Mutations in a nanobody designed against profilin

The target is profilin from Dothideomycetes: MREVVNAFKDKGDATGVKAVQSTGLHIAGEKFIVLKADERSLYGKKGREGIVIVKTTQALLVTHYPETVQPGAAANTVEQLADYLIGVGY

The starting nanobody, numbered sequentially along its chain, is: EVQLQASGGGLVQAGGSLRLSCAASGRTDSIHAMAWFRQAPGKEREFVTAIDWFGDITSYTDSVKGRFTISRDNAKNTVYLEMNSLKPEDTAVYYCATARSGSIYYWQRPAFYAYWGQGTQVTVSS

Here is the predicted structure of the unmutated complex.
């Protein structure tokens, strides 16, 4: 979790590329290739599986999706939940 | 800060085709959904289509379904709009836009989009 928190604080280079996009992201002993990282969202991949991490006002939403789920569908679901939580103060 | 450059507009006869491009530059890491809107003279800007960051989910306004196709190339930070079977009613300035959120819930709303291109004119003659 500390690596994730640090990734959100990293402002990145001139195009916004963060350090985790070079080093990968390590969750529960597994390494994920970072596909996208910005102030609110981290999308990572391990093989055909992936993670979606979205920051709200008070929480981090961490979701793993299996290879049977489209990455965009997973990301949309988590982003919608994040928007709802932010709207009610979370 | 993201800059968007739309291109590919022009004059075409009804039934014809055009392909629009919108290239993004700057802080492109903040780009999520990309969308096309259009504005005809004397009308408000209206939603045409949008695509999520992965390219897995698309949405189209009813009047363009089956005729327009949105796609994107993240390596080039570019979104495309392939327009076929064009009608005079499609005449408008077409604007590309990008959102800061991956949520598709609000992507039909102009206020959802943080950055806008200057637009490209599409004119369809009868």
């Amino acid at each position: 979790m500390r690596e994730v928190v640090n990734a959100f604080k990293d402002k990145g280079d001139a195009t916004g590329v963060k350090a985790v996009q070079s080093t990968g992201l390590h969750i529960a002993g597994e390494k994920f290739i970072v596909l996208k990282a910005d102030e609110r969202s981290l999308y990572g991949k391990k093989g055909r599986e992936g993670i979606v991490i979205v920051k709200t006002t008070q929480a981090l939403l961490v979701t793993h999706y299996p290879e049977t789920v489209q990455p965009g569908a997973a990301a949309n679901t988590v982003e919608q939940l994040a928007d709802y939580l932010i709207g009610v103060g979370y | 800060e993201v800059q968007l450059q739309a291109s590919g507009g022009g004059l075409v006869q009804a039934g014809g085709s055009l392909r629009l491009s919108c290239a993004a530059s700057g802080r492109t890491d903040s780009i999520h959904a990309m969308a096309w809107f259009r504005q005809a003279p004397g009308k408000e800007r209206e939603f045409v289509t949008a695509i999520d960051w992965f390219g897995d989910i698309t949405s189209y306004t009813d009047s363009v379904k089956g005729r327009f196709t949105i796609s994107r190339d993240n390596a080039k930070n570019t979104v495309y709009l392939e327009m076929n079977s064009l009608k005079p009613e499609d005449t408008a300035v077409y604007y590309c836009a990008t959102a800061r959120s991956g949520s598709i819930y609000y992507w039909q709303r102009p206020a959802f989009y943080a950055y806008w291109g200057q637009g490209t004119q599409v004119t369809v003659s009868s």

All structures and outcomes here come from a computational model, not from measurement, and real binding may differ.

1. Phe54, in the binder's CDR2, lies against the target's Tyr43, Pro71, Gly72 and Ala75. What happens with tyrosine in place of Phe54? Prediction: The variant ranks far lower than the starting design, which remains the working design. The model can no longer place the binder reliably. Tyrosine adds only a hydroxyl, so this largely nonpolar patch probably lacks either room or a hydrogen-bonding partner for it.

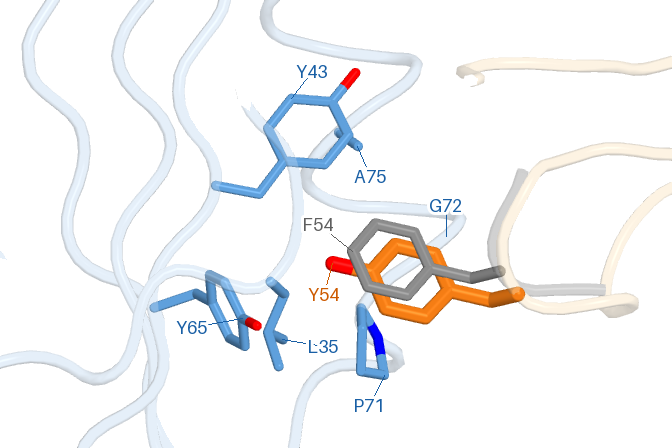
Tyrosine (orange) in place of Phe54 (gray), with target residues in blue, including Tyr43, Pro71, Gly72 and Ala75. These views use one predicted model apiece and draw its polar contacts as dashes; only those that persist from model to model count as bonds in the text.

2. In CDR3, Ile104 rests on the target's helical Asn76 and hydrogen-bonds to it through the binder's backbone. How does leucine in place of Ile104 fare? Prediction: The predicted effect is strongly positive, and this variant becomes the working design. Leucine keeps the same contacts, so they do not explain the gain. Its side chain branches farther from the backbone, which may let the loop settle more comfortably against the helix.

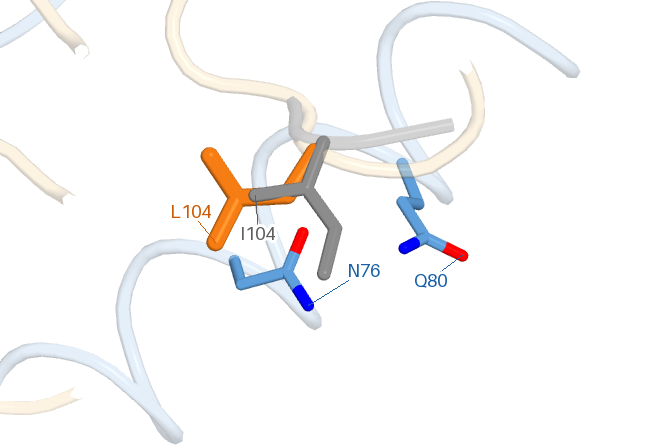
Leucine in place of Ile104, beside target Asn76 and Gln80.

3. Arg27 in CDR1 grazes the target's Thr15 and Gly16, while Trp53 in CDR2 covers its Leu35, Lys36 and Tyr43. What follows from leucine in place of Arg27 together with valine in place of Trp53? Prediction: The pair is computed to be highly unfavorable and is dropped. No dependable binding arrangement emerges. Valine seems too small to cover the strand surface beneath the tryptophan, but this variant cannot separate the effects of the two mutations.

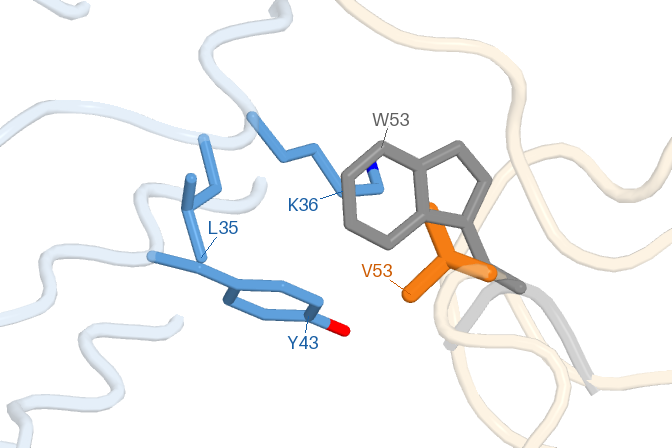
Valine in place of Trp53, with target Leu35, Lys36 and Tyr43.

4. Ser103 in CDR3 sits against the target's Glu79 and Gln80 and hydrogen-bonds to its Asp83. What is the effect of arginine in place of Ser103? Prediction: This variant is expected to be a much weaker binder than the working design. Its position on the target becomes uncertain. Although a positive charge might suit the acidic neighbors, the loop probably lies too close to the helix to accommodate so long a side chain.

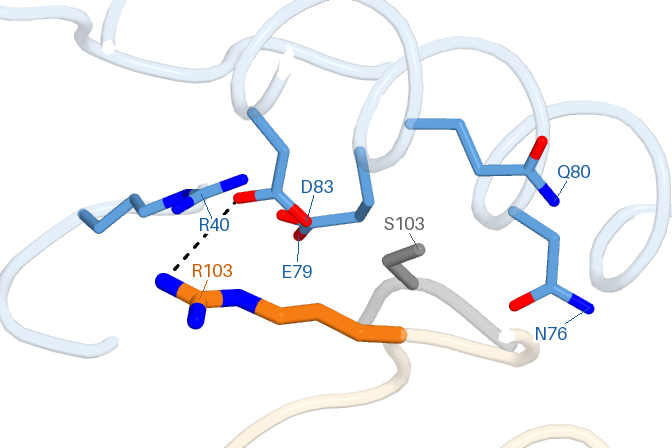
Arginine in place of Ser103, with target Arg40, Asn76, Glu79, Gln80 and Asp83.

5. With the same serine still touching target Glu79, Gln80 and Asp83, what does threonine in place of Ser103 do? Prediction: It is far inferior by the score and is not kept. Threonine loses the contacts with Glu79 and Gln80 and only brushes Asp83. The hydroxyl is still present, so the likely trouble is the added methyl group, which may crowd the helix or strain the loop.

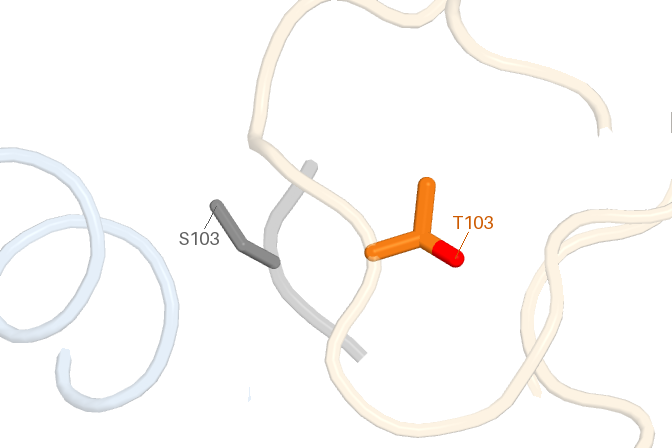
Threonine in place of Ser103, with the old binder laid onto the new pose and no target residue near enough to draw.

6. The ring of Phe54 spans the target's Tyr43, Pro71, Gly72 and Ala75. How does the design respond to leucine in place of Phe54? Prediction: The predicted effect is strongly negative, so phenylalanine stays. The model finds no convincing placement for the binder. Leucine is hydrophobic but smaller and not flat. Taken with the tyrosine variant, this suggests a site that selects for the shape of a plain phenyl ring.

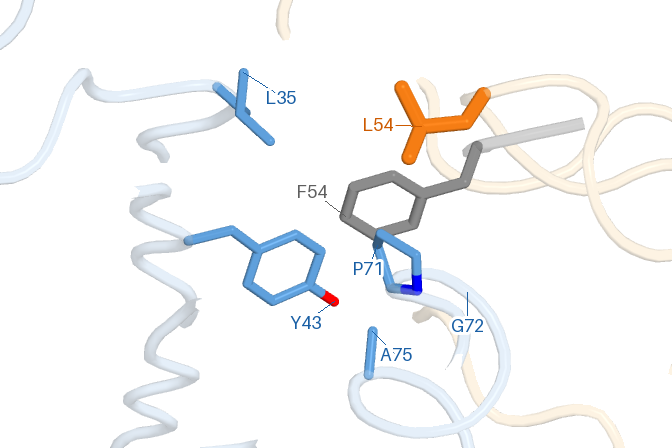
Leucine in place of Phe54, with target Leu35, Tyr43, Pro71, Gly72 and Ala75.

7. Ser30 in CDR1 makes only glancing contact with the target's Lys36 and Asp38. What comes of aspartate in place of Ser30? Prediction: The variant ranks lower and is set aside. The aspartate has no consistent contact with the target. Repulsion from Asp38 may outweigh any attraction to Lys36.

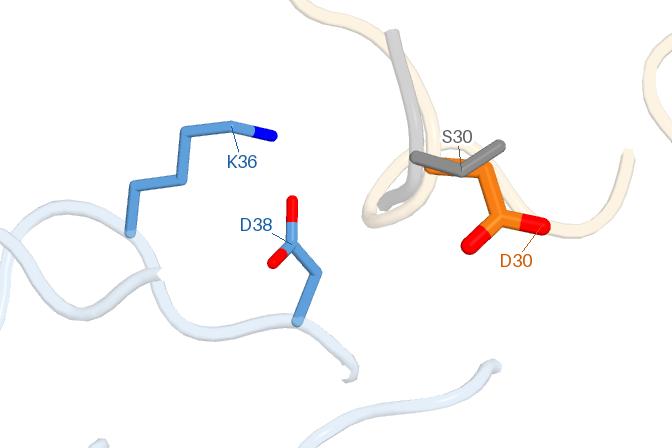
Aspartate in place of Ser30, near target Lys36 and Asp38.

8. Asp52 in CDR2 lightly touches the target's Gly72. What is the result of asparagine in place of Asp52? Prediction: The mutation is computed to be favorable and joins Leu104 in the working design. Asparagine touches Gly72 just as lightly, but contacts shift elsewhere. The backbone of binder Asp56 gains a hydrogen bond to target Gln70, while Asp56 stops nestling against Gly72 and binder Ser103 loses its hydrogen bond to target Asp83. Removing a negative charge near Asp56 may help CDR2 adopt a better shape.

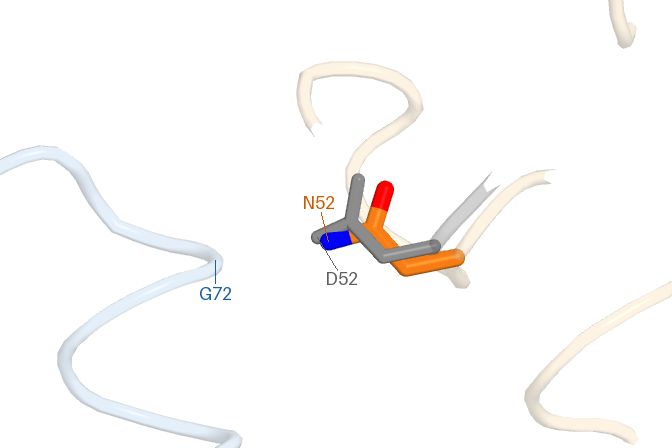
Asparagine in place of Asp52, near target Gly72.

9. Gly26 in CDR1 just reaches the target's Thr15. How does lysine in place of Gly26 compare? Prediction: A much weaker binder is expected, and glycine is retained. Lysine finds no stable partner on the target, and binder His32 no longer leans on target Tyr43. That more distant loss suggests a disturbed loop, perhaps because this position needs backbone angles that glycine adopts most easily.

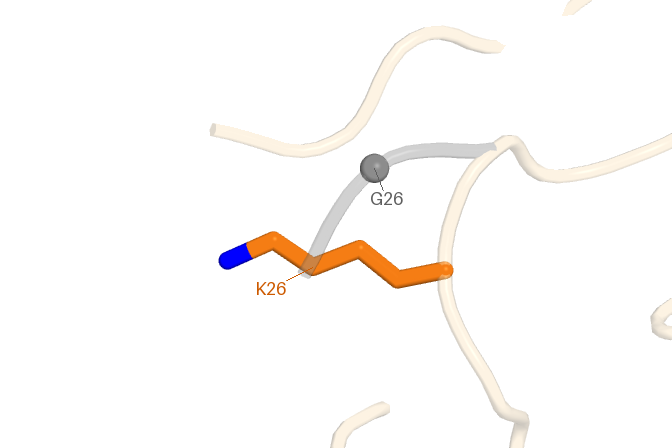
Lysine in place of Gly26, with the old binder laid onto the new pose and no target residue near enough to draw.

10. Ser103 now rests against target Glu79 and Gln80 without bonding to Asp83. What about alanine in place of Ser103? Prediction: The variant ranks about level with the working design, which keeps its serine. Alanine preserves the contacts with Glu79 and Gln80. In this setting, small size appears to matter more than the hydroxyl.

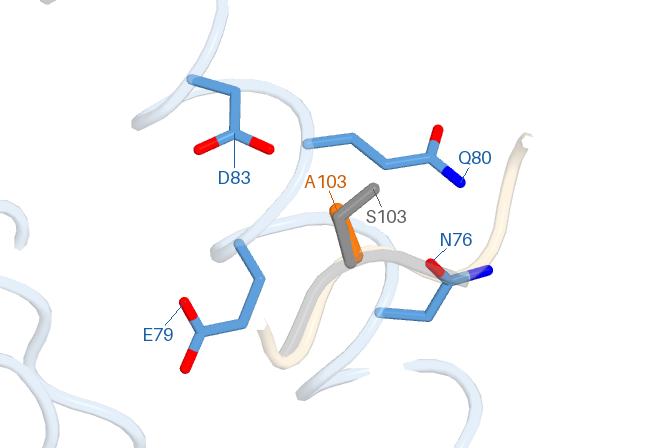
Alanine in place of Ser103, with target Asn76, Glu79, Gln80 and Asp83.

11. Now that the binder carries Asn52, and its serine lies against target Glu79 and Gln80, how does threonine in place of Ser103 fare? Prediction: Again it ranks far lower and is discarded. Threonine retains Gln80 but loses Glu79. Binder Tyr105 also parts from Gln80, although binder Ile57 gains contact with target Gln70. Since alanine is tolerated while threonine and arginine are not, the position seems to have little room beyond a serine.

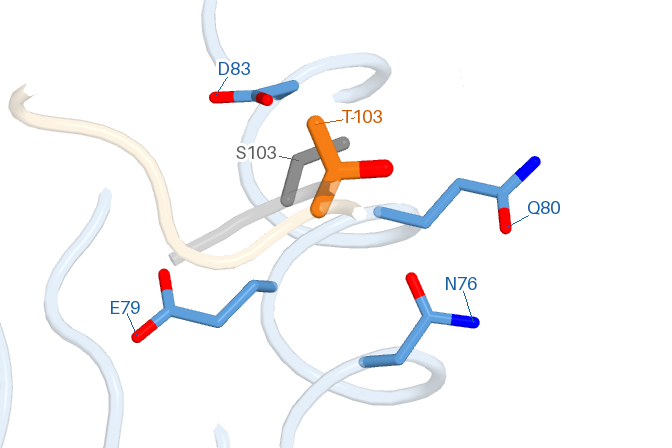
Threonine in place of Ser103, with target Asn76, Glu79, Gln80 and Asp83.

12. In the working design, Arg27 hydrogen-bonds to the backbone of target Lys11 and lies against target Thr15. What does glutamate in place of Arg27 do? Prediction: The predicted effect is roughly neutral, and arginine stays. Glutamate makes no lasting contact with the target. Tolerance of a reversed charge suggests that the arginine's contacts contribute little in this design.

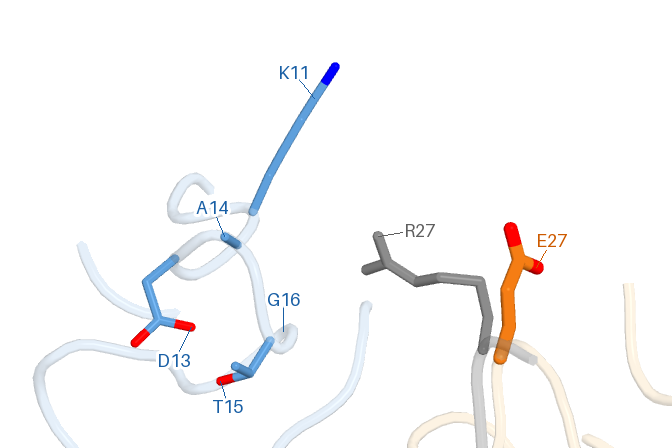
Glutamate in place of Arg27, with target Lys11, Asp13, Ala14, Thr15 and Gly16.

13. Asp56 in CDR2 touches target Gln70, bonds to it through the binder's backbone, and also hydrogen-bonds to the backbone of target Gly72. What happens with asparagine in place of Asp56? Prediction: The mutation is computed to be very unfavorable and is left behind. The model loses confidence in where the binder sits. Gly72 lies at the start of a helix, where exposed backbone NH groups favor a negative partner, and a neutral amide is probably a poor substitute.

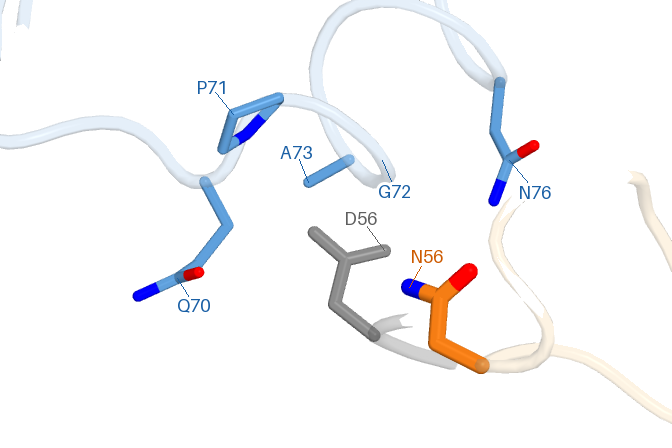
Asparagine in place of Asp56, with target Gln70, Pro71, Gly72, Ala73 and Asn76.

14. Asp29 in CDR1 touches target Gly16 and uses its backbone to hydrogen-bond to target Lys36 and to the backbone of Thr15. Ala111 in CDR3 has no regular target contact. What follows from serine in place of Asp29 together with glycine in place of Ala111? Prediction: The variant is superior by the score, and both mutations enter the working design. Serine keeps the old contacts and adds hydrogen bonds to the backbone of target Thr15 and Val17. Binder Thr28 gains a backbone-to-backbone bond with Thr15, and binder Arg27 now meets Gly16. Gly111 stays clear of the target. A small hydroxyl side chain plausibly draws CDR1 closer to this target loop, but neither mutation is tested alone, so the credit remains shared.

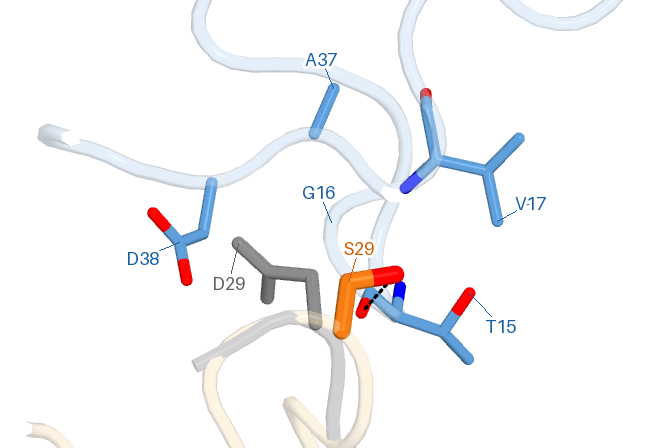
Serine in place of Asp29, with target Thr15, Gly16, Val17, Ala37 and Asp38.

15. Arg27 now hydrogen-bonds to the backbone of target Lys11 and Asp13, touches Gly16 and forms a salt bridge with Glu39. How does lysine in place of Arg27 perform? Prediction: The predicted effect is negative, so arginine remains. Lysine merely skims target Ala14 and Thr15. It keeps the charge but lacks the broad guanidinium group that can bond to several partners at once. Glutamate was tolerated before this network formed, so the arginine's value probably depends on how the loop is seated.

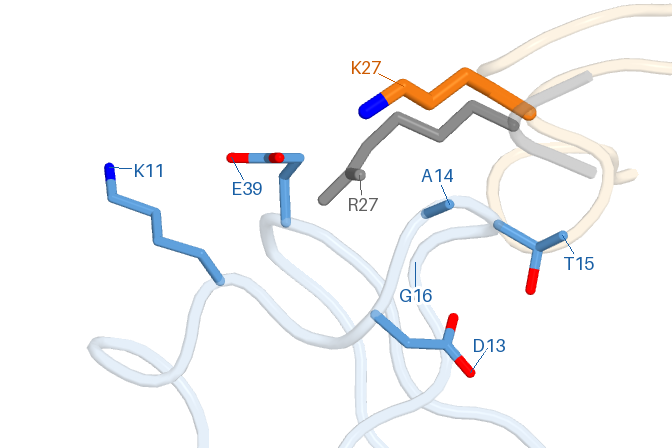
Lysine in place of Arg27, with target Lys11, Asp13, Ala14, Thr15, Gly16 and Glu39.

16. Gly26 sits at the fringe of target Ala14 and Thr15. What is the effect of histidine in place of Gly26? Prediction: The variant is much inferior by the score and is not adopted. Histidine has no persistent target contact. Binder Arg27 loses its bonds to target Lys11 and Asp13, and binder Thr28 its bond to Thr15, although binder Phe54 gains contact with target Leu35. As with lysine here, the losses fall on other CDR1 residues, suggesting that glycine supports the loop's shape.

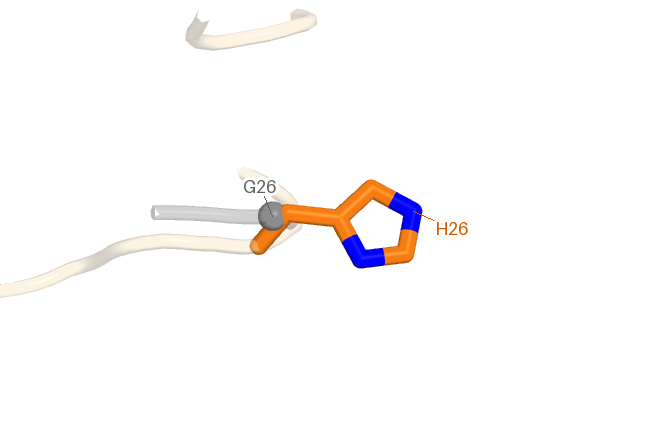
Histidine in place of Gly26, with no target residue near enough to draw.

17. Leu104 lies against target Asn76 and bonds to it through the binder's backbone. What happens with isoleucine in place of Leu104, the original residue in a changed setting? Prediction: This variant is expected to be a weaker binder, and leucine stays. The Asn76 contacts persist, and binder Ser101 even gains a hydrogen bond to target Asp83. The contacts again fail to explain the ranking, but leucine is preferred in both settings, perhaps for its shape.

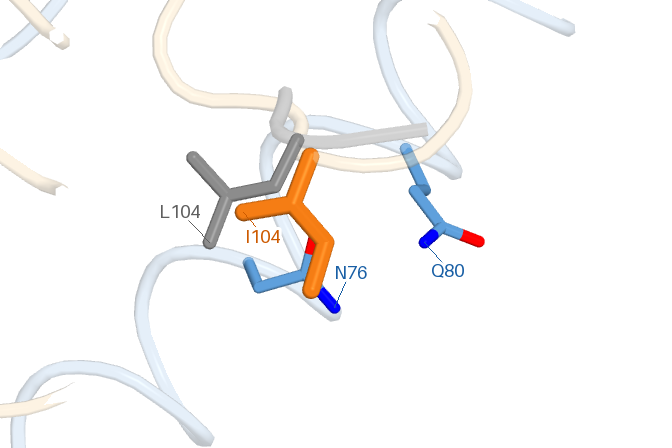
Isoleucine in place of Leu104, beside target Asn76 and Gln80.

18. Trp53 lies across the target's Leu35, Lys36 and Tyr43. How does phenylalanine in place of Trp53 compare? Prediction: It ranks lower, and tryptophan is retained. Phenylalanine touches the same residues, and binder Phe54 gains contact with Leu35. The smaller ring probably covers this strand surface less completely.

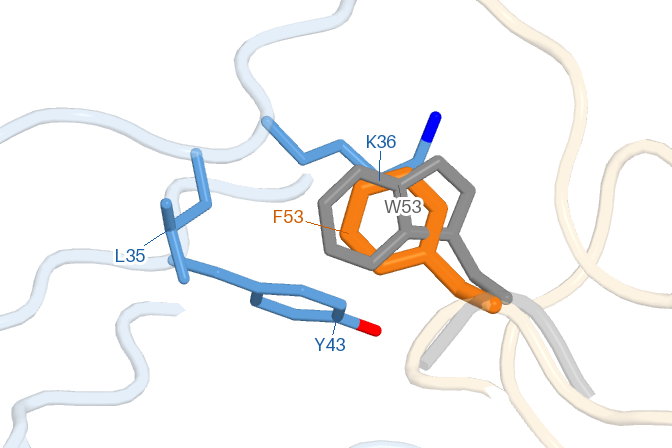
Phenylalanine in place of Trp53, with target Leu35, Lys36 and Tyr43.

The best design overall comes from variant 14 and carries Ser29, Asn52, Leu104 and Gly111. It ranks far higher than the starting nanobody, and its interface is predicted with confidence.

Its sequence is: EVQLQASGGGLVQAGGSLRLSCAASGRTSSIHAMAWFRQAPGKEREFVTAINWFGDITSYTDSVKGRFTISRDNAKNTVYLEMNSLKPEDTAVYYCATARSGSLYYWQRPGFYAYWGQGTQVTVSS

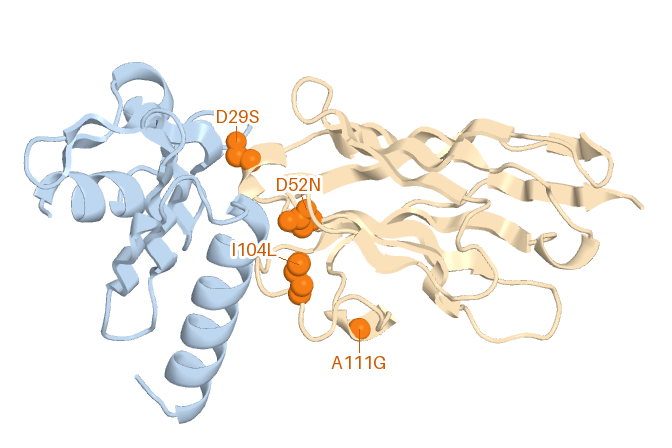
The whole final complex, with the target pale blue, the binder pale orange and the side chains that differ from the start as orange spheres.

The predictions favor a binder with aromatic residues at the center of its interface: a large tryptophan at 53 over target Leu35, Lys36 and Tyr43, and phenylalanine at 54 against Tyr43, Pro71, Gly72 and Ala75. Beside them, they favor a charged aspartate at 56 for the backbone of target Gly72, and neutral asparagine at 52.

In CDR1, the favored arrangement has glycine at 26, arginine at 27 reaching target Lys11, Asp13 and Glu39, and serine at 29 bonding to the target loop around Thr15, though that serine is only tested alongside Gly111. Binder Ile31 and His32, never varied, hold target Lys36, with His32 also reaching Asp38 and Tyr43. Along the target helix from Asn76 to Gln80, CDR3 does best with a small serine or alanine at 103 and leucine at 104, next to the unchanged Tyr105.

The predictions argue against bulky side chains at 26, lysine at 27, aspartate at 30, a smaller ring at 53, tyrosine or leucine at 54, asparagine at 56, threonine or arginine at 103, and isoleucine at 104.